# Side-chain changes in a minibinder for a GtrA family protein

The starting design is a 92-residue minibinder that lays two helices against a largely helical GtrA family protein from an Armatimonadota bacterium. All structures and outcomes described here are model predictions, not experimental measurements.

Target sequence: MTLAIRQFVKFAIVGAMSTAIDWTTHYLLYGVLGHLWNASIQSFVLSIAPGLENPRFDAAFTVFKAVSFCLATLNGFYFNRRWTFRIRGKEDAGKQLGRFFLVTGTGMLINVFVASQVHAGPGASTMNYLFSLACGTAAGMFWNFFGHKYWSFNTRAKERALD

Starting design: SEEIIKSIITILQKLPDLSKKIEEFQAKVDADRAEHAATAAAGQESPASPAKQAAQAKQQIKDATPLLDEGTDILKDMVKLEVMIVEVLDPL

Modelled complex:
């Protein structure tokens, strides 16, 4: 099995666990705290970003999604850095973390965009819904894998991978 | 060899257990949410006094604490499972 295939499999495993952490964390925070603190969170967010005022804007959902995303991304950063790509030491860790967040965030946008283009809209069949999610996930996964392999974690170990 | 196989079996046994814990937790969160929605609907029909509203809010926070503790434990179990998977697959 080639190094790239092995790295991709490890990346997929870490990604699945990070997604599970993301969804569980958001469900916990929004499901338990969202209805308790909705008004307080709404007021605070609008006090610092008044341009977001909109009857459909749910600040609690968004804030807790940002928290769950950060926790899931930190989990993914740790295991991908240490296990998938075998990077040791703390040199460049801050730079790699920043790059990891940017690639992962971009991958999320690609996921949403692709899924939305495949999805047939309200009333779509369950098969179309699942297919749209699969397409978005696949597109985001390829972006994330290559972005992390060739940019986020492209460090002093790069010379070993040349050939 | 035999040790790796035993470890894989352990992981396979822990996955259903964790999935069941997550499902049971989701049911508890859904029940808590439904209770708060019913309380809010009752308040619209017969608004509680400010003192009763404060007491209701305190009870809701008290009820949320065990759910937050359980959700945190589930997240810890997820990370422990991830560590276990990584350790089993590291030699491969």
């Amino acid at each position: 099995m080639t190094l790239a295939i092995r790295q991709f499999v490890k990346f997929a495993i870490v990604g699945a666990m990070s997604t599970a952490i993301d969804w569980t964390t958001h469900y916990l925070l929004y499901g338990v705290l969202g209805h308790l603190w909705n008004a307080s969170i709404q007021s605070f967010v609008l006090s610092i970003a008044p341009g977001l005022e909109n009857p459909r804007f749910d600040a609690a959902f968004t804030v807790f999604k940002a928290v769950s995303f950060c926790l899931a991304t930190l989990n993914g950063f740790y295991f991908n850095r240490r296990w998938t790509f075998r990077i040791r030491g703390k040199e460049d860790a801050g730079k790699q973390l920043g790059r990891f967040f940017l690639v992962t965030g971009t991958g999320m946008l690609i996921n949403v965009f692709v899924a939305s283009q495949v999805h047939a809209g309200p009333g779509a069949s369950t098969m179309n819904y699942l297919f749209s999610l699969a397409c978005g996930t696949a597109a985001g996964m390829f972006w994330n894998f290559f972005g992390h392999k060739y940019w986020s974690f492209n460090t002093r170990a790069k010379e070993r991978a040349l050939d | 060899s035999e040790e790796i196989i035993k470890s894989i079996i352990t992981i396979l046994q822990k996955l259903p257990d964790l999935s069941k814990k997550i499902e049971e937790f989701q049911a508890k969160v859904d029940a808590d949410r439904a209770e708060h929605a019913a309380t809010a609907a009752a308040g619209q029909e017969s608004p509680a006094s400010p003192a009763k509203q404060a007491a209701q809010a305190k009870q809701q926070i008290k009820d949320a604490t065990p759910l937050l503790d359980e959700g945190t434990d589930i997240l810890k179990d997820m990370v422990k499972l991830e560590v276990m998977i990584v350790e089993v697959l590291d030699p491969l």

The binder's first helix rests against the target's Tyr27, Leu28, Gly31, Val32 and His35. Its second helix follows a mostly nonpolar track from the target's Leu36 past Ile21 and Met17 to Phe79 and Trp83, ending beside the loop residue Arg86. Each mutant is built on the best design so far, called the working design, and compared with it. Swapped residues always belong to the binder, and the residues they contact belong to the target.

## 1. Thr72 to Asp, Glu82 to Pro and Asp90 to Glu

All three swaps lie in the second helix. Thr72 grazes the target's Leu28, Glu82 packs against Met17 and Phe79 and hydrogen-bonds to Asn75, and Asp90 holds Arg86 through a salt bridge and a backbone hydrogen bond. The combined change is predicted to hurt binding severely. No reliable pose emerges. Proline, which disrupts helices, is a plausible culprit, but this mutant cannot separate the swaps.

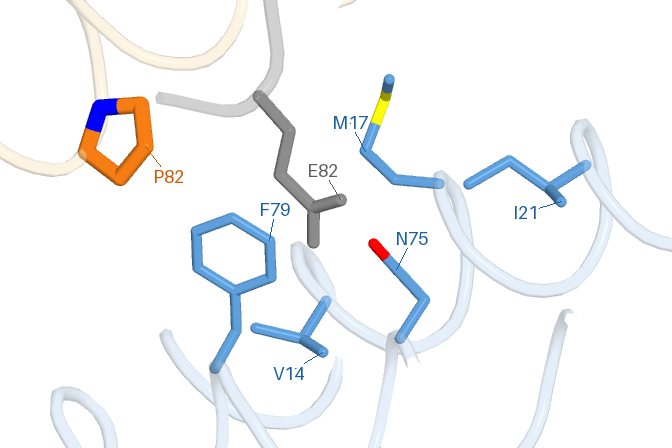
Glu82 to Pro, overlaid on the earlier pose near the target's Met17, Asn75 and Phe79, with the old side chain gray, the new one orange and target residues blue. Each close-up shows one of several predicted models, with close polar atoms joined by dashes; only those that persist from model to model count as bonds in the text.

## 2. Glu82 to Leu

Here Glu82, the partner of the target's Met17, Asn75 and Phe79, changes alone. Bearing leucine, the binder is predicted to bind far less strongly, and its placement becomes uncertain. Leucine suits helices and nonpolar neighbours but cannot hydrogen-bond to Asn75, which suggests that glutamate's polar tip matters.

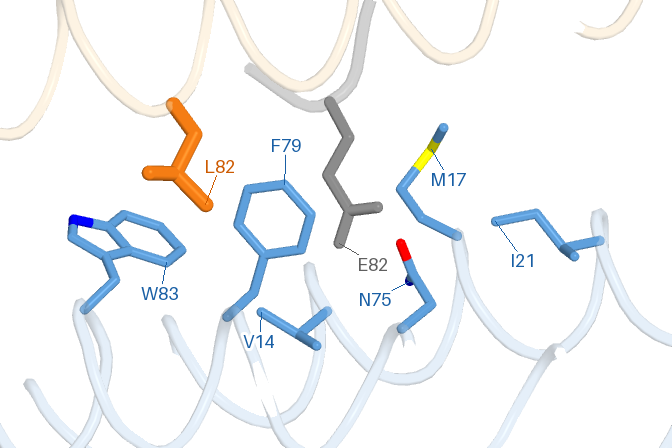
Glu82 to Leu, overlaid on the earlier pose near the target's Met17, Asn75 and Phe79.

## 3. Asp90 to Ile

Asp90, near the binder's C-terminus, pairs with the target's Arg86. The mutant's predicted grip is much looser than before. The model finds no dependable pose, probably because isoleucine offers no negative charge to the arginine.

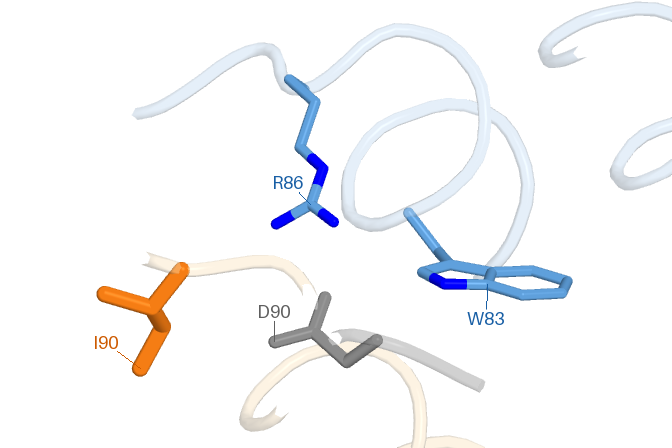
Asp90 to Ile, overlaid on the earlier pose beside the target's Trp83 and Arg86.

## 4. Thr72 to Val

Thr72 makes only glancing contact with the target's Leu28. Valine here has a neutral influence on predicted binding. Similar in shape, it grazes Leu28 too, so the threonine hydroxyl appears dispensable.

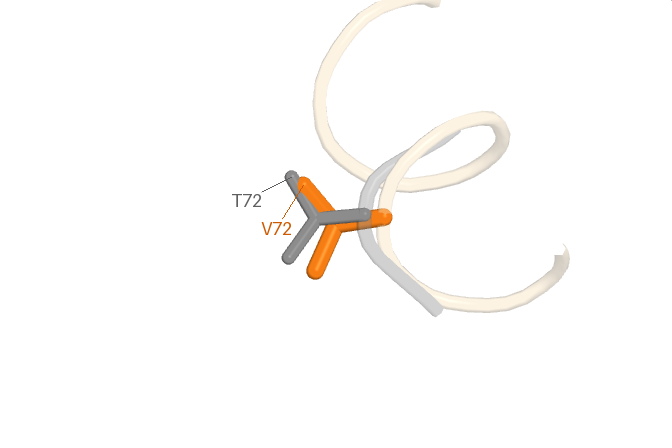
Thr72 to Val, with no target residue near enough to be drawn.

## 5. Leu75 to Phe, Met78 to Phe and Val79 to Ile

Midway along the second helix, Leu75 and Met78 both pack against the target's Ile21 and Thr24, Met78 also meets Ala20, and Val79 brushes Ile21. Predicted affinity declines from that of the working design. The mutant has no trustworthy pose. Larger side chains may crowd this surface, although no single swap can be blamed.

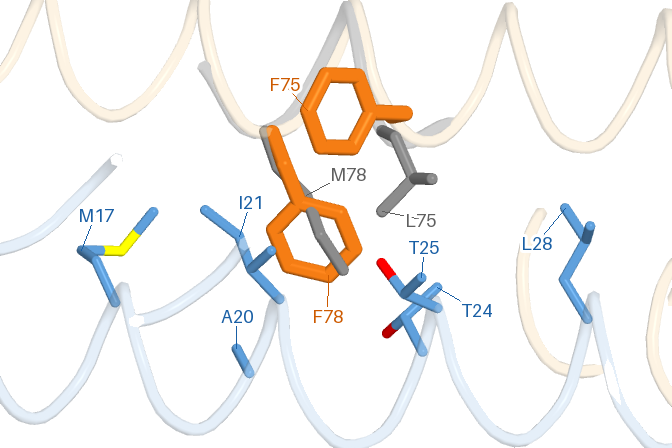
Leu75 to Phe and Met78 to Phe, near the target's Ala20, Ile21 and Thr24.

## 6. Arg33 to Val

Arg33, in the first helix, lies against the target's Gly31. The change is predicted to hurt binding. Valine packs against His35 instead. It may be too short to cover the glycine, and its branched shape is less favorable in a helix.

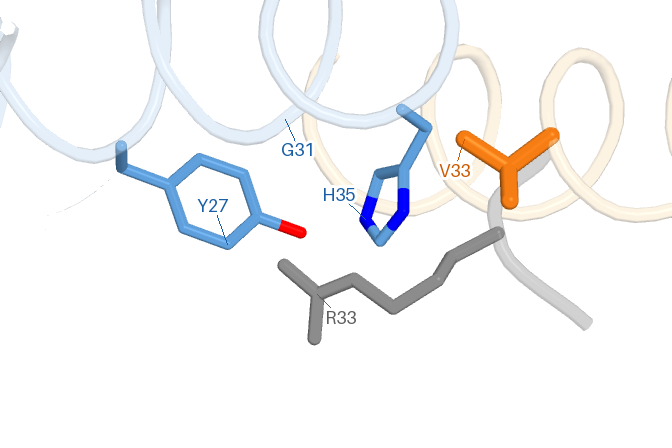
Arg33 to Val, near the target's Tyr27, Gly31 and His35.

## 7. Leu75 to Trp

Leu75 sits against the target's Ile21 and Thr24. With tryptophan there, the binder is expected to bind less strongly. Its pose is unresolved, as it was in the mutant containing Phe75, suggesting that this site has little room for an aromatic ring.

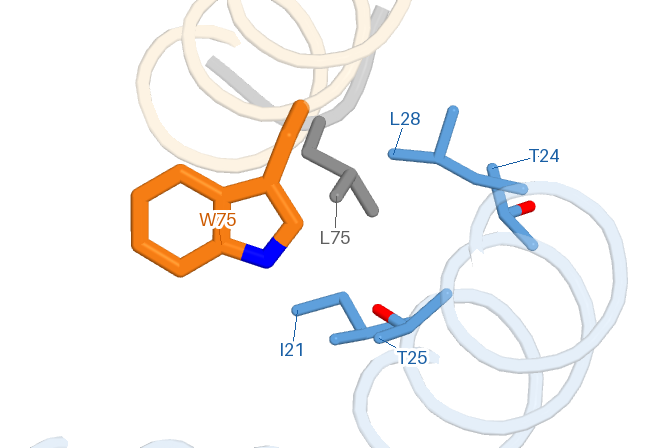
Leu75 to Trp, near the target's Ile21, Thr24, Thr25 and Leu28.

## 8. Asp32 to His

The binder's Asp32, in the first helix, only skims the target's His35. The mutant's modelled grip is tighter than before. Histidine packs against the target's Val32 and His35 and hydrogen-bonds to His35 and the Val32 backbone. A ring that can both pack and form hydrogen bonds seems to suit this partly polar patch. The mutant becomes the working design.

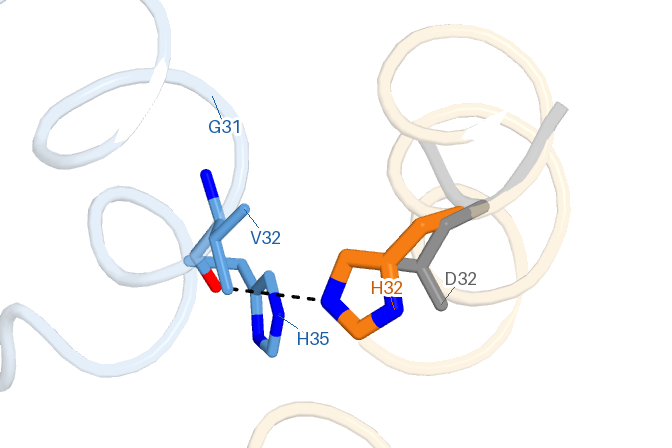
Asp32 to His, beside the target's Gly31, Val32 and His35.

## 9. Phe25 to Trp

Phe25, also in the first helix, packs against the target's Leu28. Tryptophan at this position favors binding in the prediction. It retains Leu28 and reaches Thr24 and Tyr27, so its broader ring probably covers more surface. Far away, the binder's Leu92 gains a backbone hydrogen bond to the target's Arg6, which may contribute. Trp25 is carried forward.

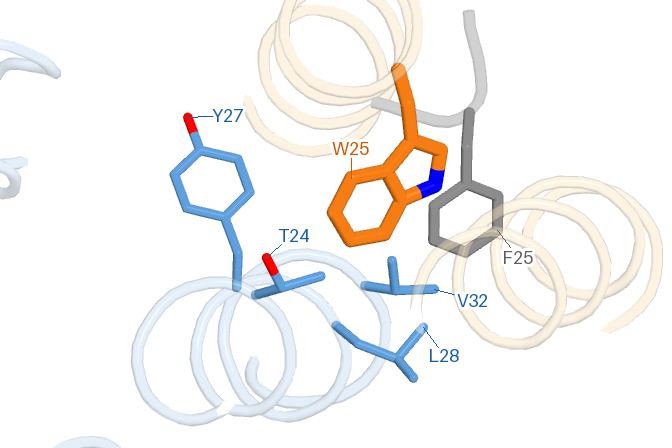
Phe25 to Trp, near the target's Thr24, Tyr27 and Leu28.

## 10. Gln26 to Arg, His32 to Asp and Gln60 to Glu

Gln26 packs against the target's Tyr27, His32 engages Val32 and His35, and Gln60, in the second helix, lightly touches His35 and Leu36. Predicted affinity improves over the working design, and all three swaps are kept.

Arg26 now packs against the target's His35 and Glu60 against Leu36, while the restored Asp32 has no stable contact. The binder's Ser19 and Ile22 take up the target's Tyr27, with Ser19 forming a hydrogen bond. Trp25 leaves Thr24, Tyr27 and Leu28 for the target's Val32, His35 and Leu36. The first helix appears to have shifted, which could explain why His32 is no longer needed, but no swap can be credited individually.

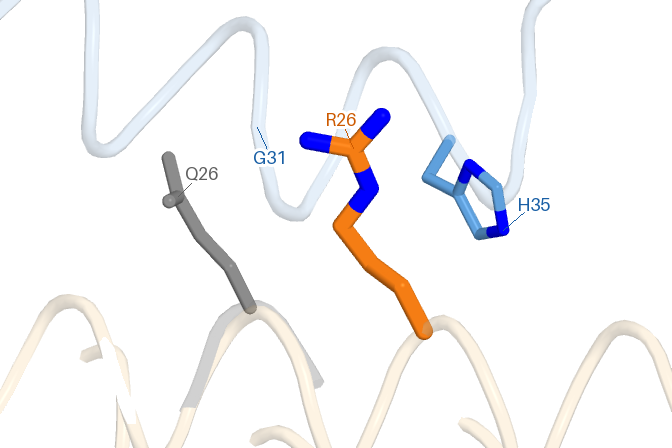
Gln26 to Arg near the target's Gly31 and His35, with the old binder overlaid on the new pose.

## 11. Glu82 to Pro

In the working design, Glu82 still contacts the target's Met17, Asn75 and Phe79. The change is predicted to hurt binding greatly. Proline holds no lasting contact, and the damage spreads: the binder's Leu75 loses Ile21, Met78 loses Ala20, and Asp90 loses its backbone hydrogen bond to Arg86. Like leucine, proline removes the bond to Asn75, and it probably distorts the helix as well.

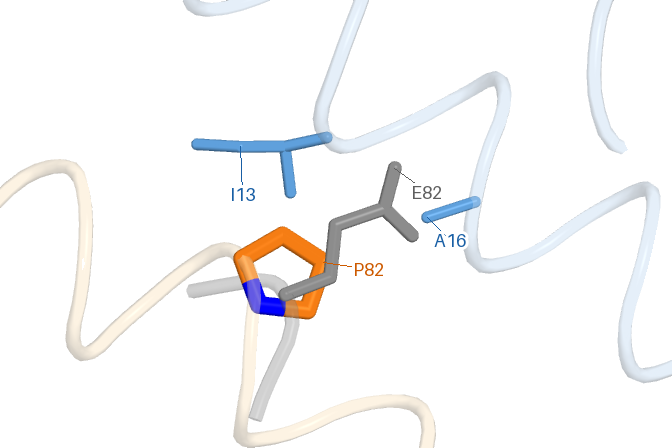
Glu82 to Pro near the target's Ile13 and Ala16, with the old binder overlaid on the new pose.

## 12. Val29 to Gln

Val29, in the first helix, now rests against the target's His35. Bearing glutamine, the binder has essentially unchanged predicted binding strength. The His35 contact persists, and the binder's Leu67 picks up the target's Val32. Position 29 seems to tolerate a polar side chain, but the working design keeps valine.

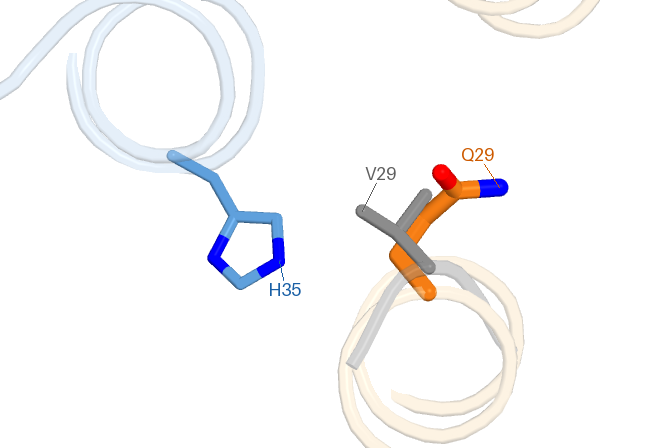
Val29 to Gln, beside the target's His35.

## 13. Val86 to Ile

The binder's Val86 packs against the target's Phe79 and Trp83. The mutant's predicted grip is no tighter or looser than before. Isoleucine meets the same rings, so its extra carbon apparently adds little, and valine stays.

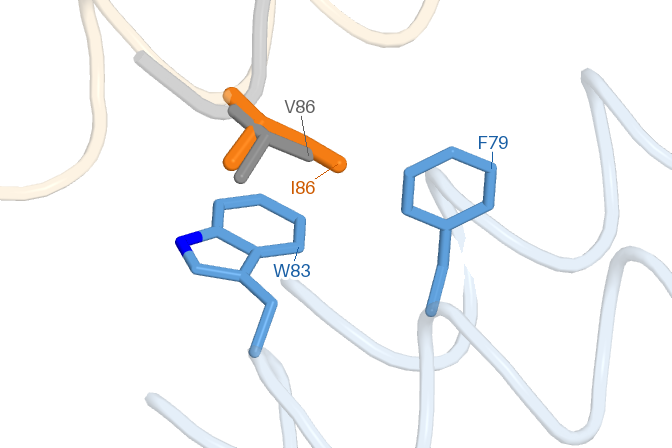
Val86 to Ile, against the target's Phe79 and Trp83.

## 14. Leu18 to Trp

Leu18, in the first helix, just reaches the target's Leu28. Tryptophan here has a neutral influence on computed binding. It packs against Thr24, Tyr27 and Leu28, while the binder's Ser19 and Arg26 gain backbone hydrogen bonds with Tyr27 and His35, respectively. The contacts do not explain the lack of benefit, and the swap is not adopted.

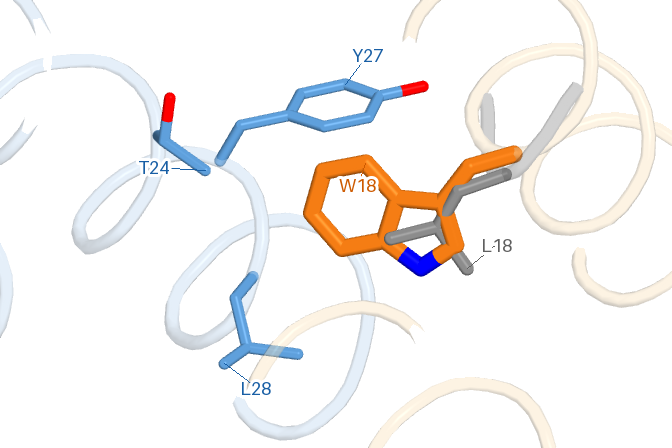
Leu18 to Trp, near the target's Thr24, Tyr27 and Leu28.

## 15. Trp25 to His

Trp25 spans the target's Val32, His35 and Leu36. Predicted affinity shows no real departure from the working design. Histidine retains only Leu36, but the binder's Ile22 gains Gly31, Val29 gains Leu36, and Arg26 forms a backbone hydrogen bond with His35. These neighbours may compensate for the smaller ring. Tryptophan is retained.

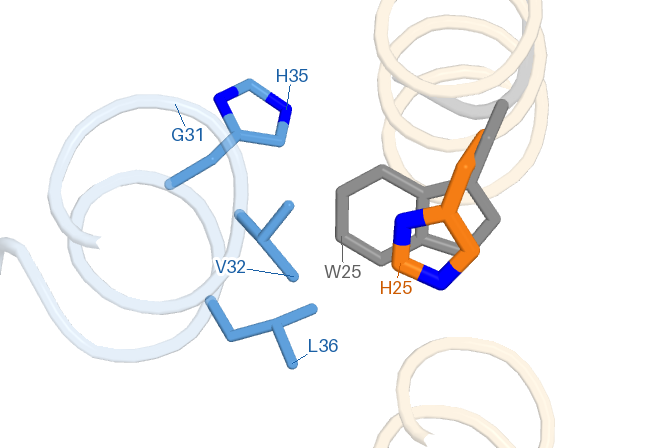
Trp25 to His, near the target's Val32, His35 and Leu36.

## 16. Leu18 to Phe

Leu18 again starts from its slight contact with the target's Leu28. The change is predicted to be neutral for binding. Phenylalanine packs more fully against Leu28, yet, as with tryptophan, added bulk seems to count for little here. Leucine remains.

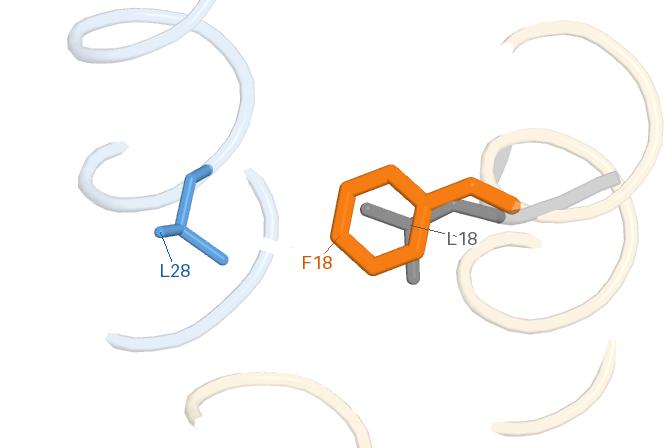
Leu18 to Phe, beside the target's Leu28.

## 17. Ile74 to Val

Ile74, in the second helix, brushes the target's Thr24. With valine, the binder is expected to bind about as strongly as before. The contact stays marginal, suggesting a peripheral position, and the working design is unchanged.

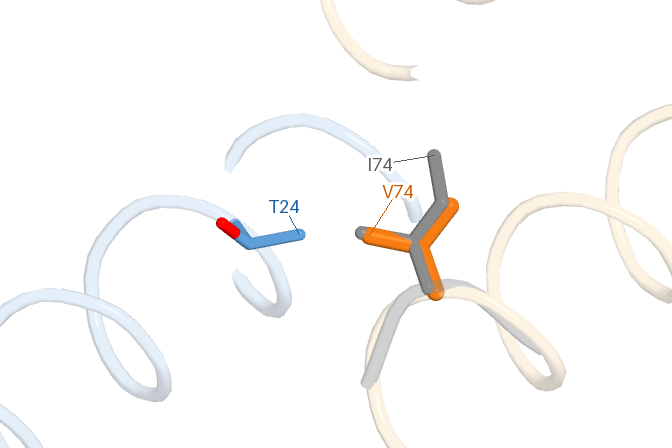
Ile74 to Val, near the target's Thr24.

## 18. Glu23 to Gln

Glu23, in the first helix, hydrogen-bonds to the target's Tyr27. The mutant's modelled grip is about as tight as before. Glutamine barely reaches the tyrosine, so this bond appears to contribute little. The swap is not carried forward.

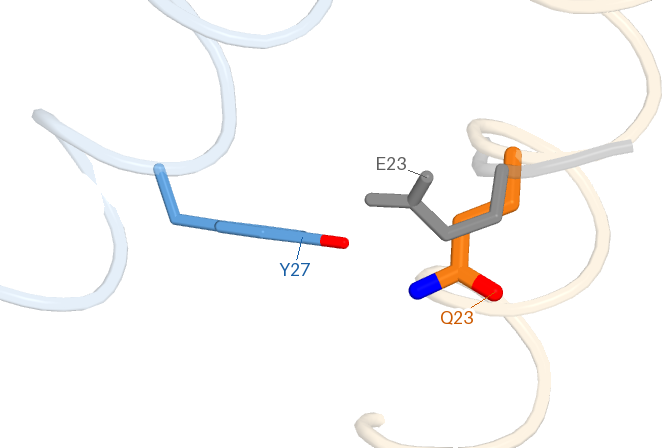
Glu23 to Gln, beside the target's Tyr27.

## The final design and what the target favors

The best design overall is mutant 10, which differs from the start by Phe25 to Trp, Gln26 to Arg and Gln60 to Glu. It is predicted to bind far better than the starting design, with a confidently modelled interface.

Final design: SEEIIKSIITILQKLPDLSKKIEEWRAKVDADRAEHAATAAAGQESPASPAKQAAQAKQEIKDATPLLDEGTDILKDMVKLEVMIVEVLDPL

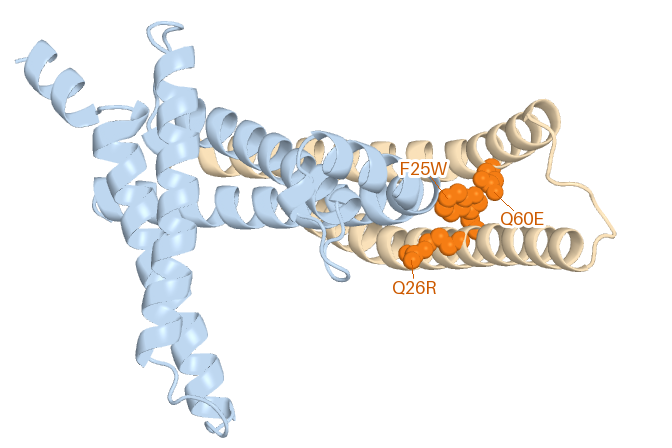
The final complex, with the target pale blue, the binder pale orange and side chains that differ from the start as orange spheres.

The predictions favor an intact second helix with polar anchors: Glu82 for the target's Asn75, and Asp90 for its Arg86. Around them, medium-sized nonpolar side chains carry the packing. The binder's Leu75 and Met78 cover the target's Ile21 and Thr24, while valine or isoleucine serves at position 86 against the target's Phe79 and Trp83.

The first helix is more adaptable. The predictions favor tryptophan over phenylalanine at binder position 25, although histidine does about as well in the final arrangement. Arg26, Asp32 and Glu60 are supported only as a set, in a pose that engages the target's Tyr27, His35 and Leu36. The swaps tried singly at binder positions 18, 23, 29, 72 and 74 make little predicted difference. The changes to avoid in the binder are leucine or proline at 82, loss of the acid at 90, a bulky ring at 75 and valine in place of Arg33.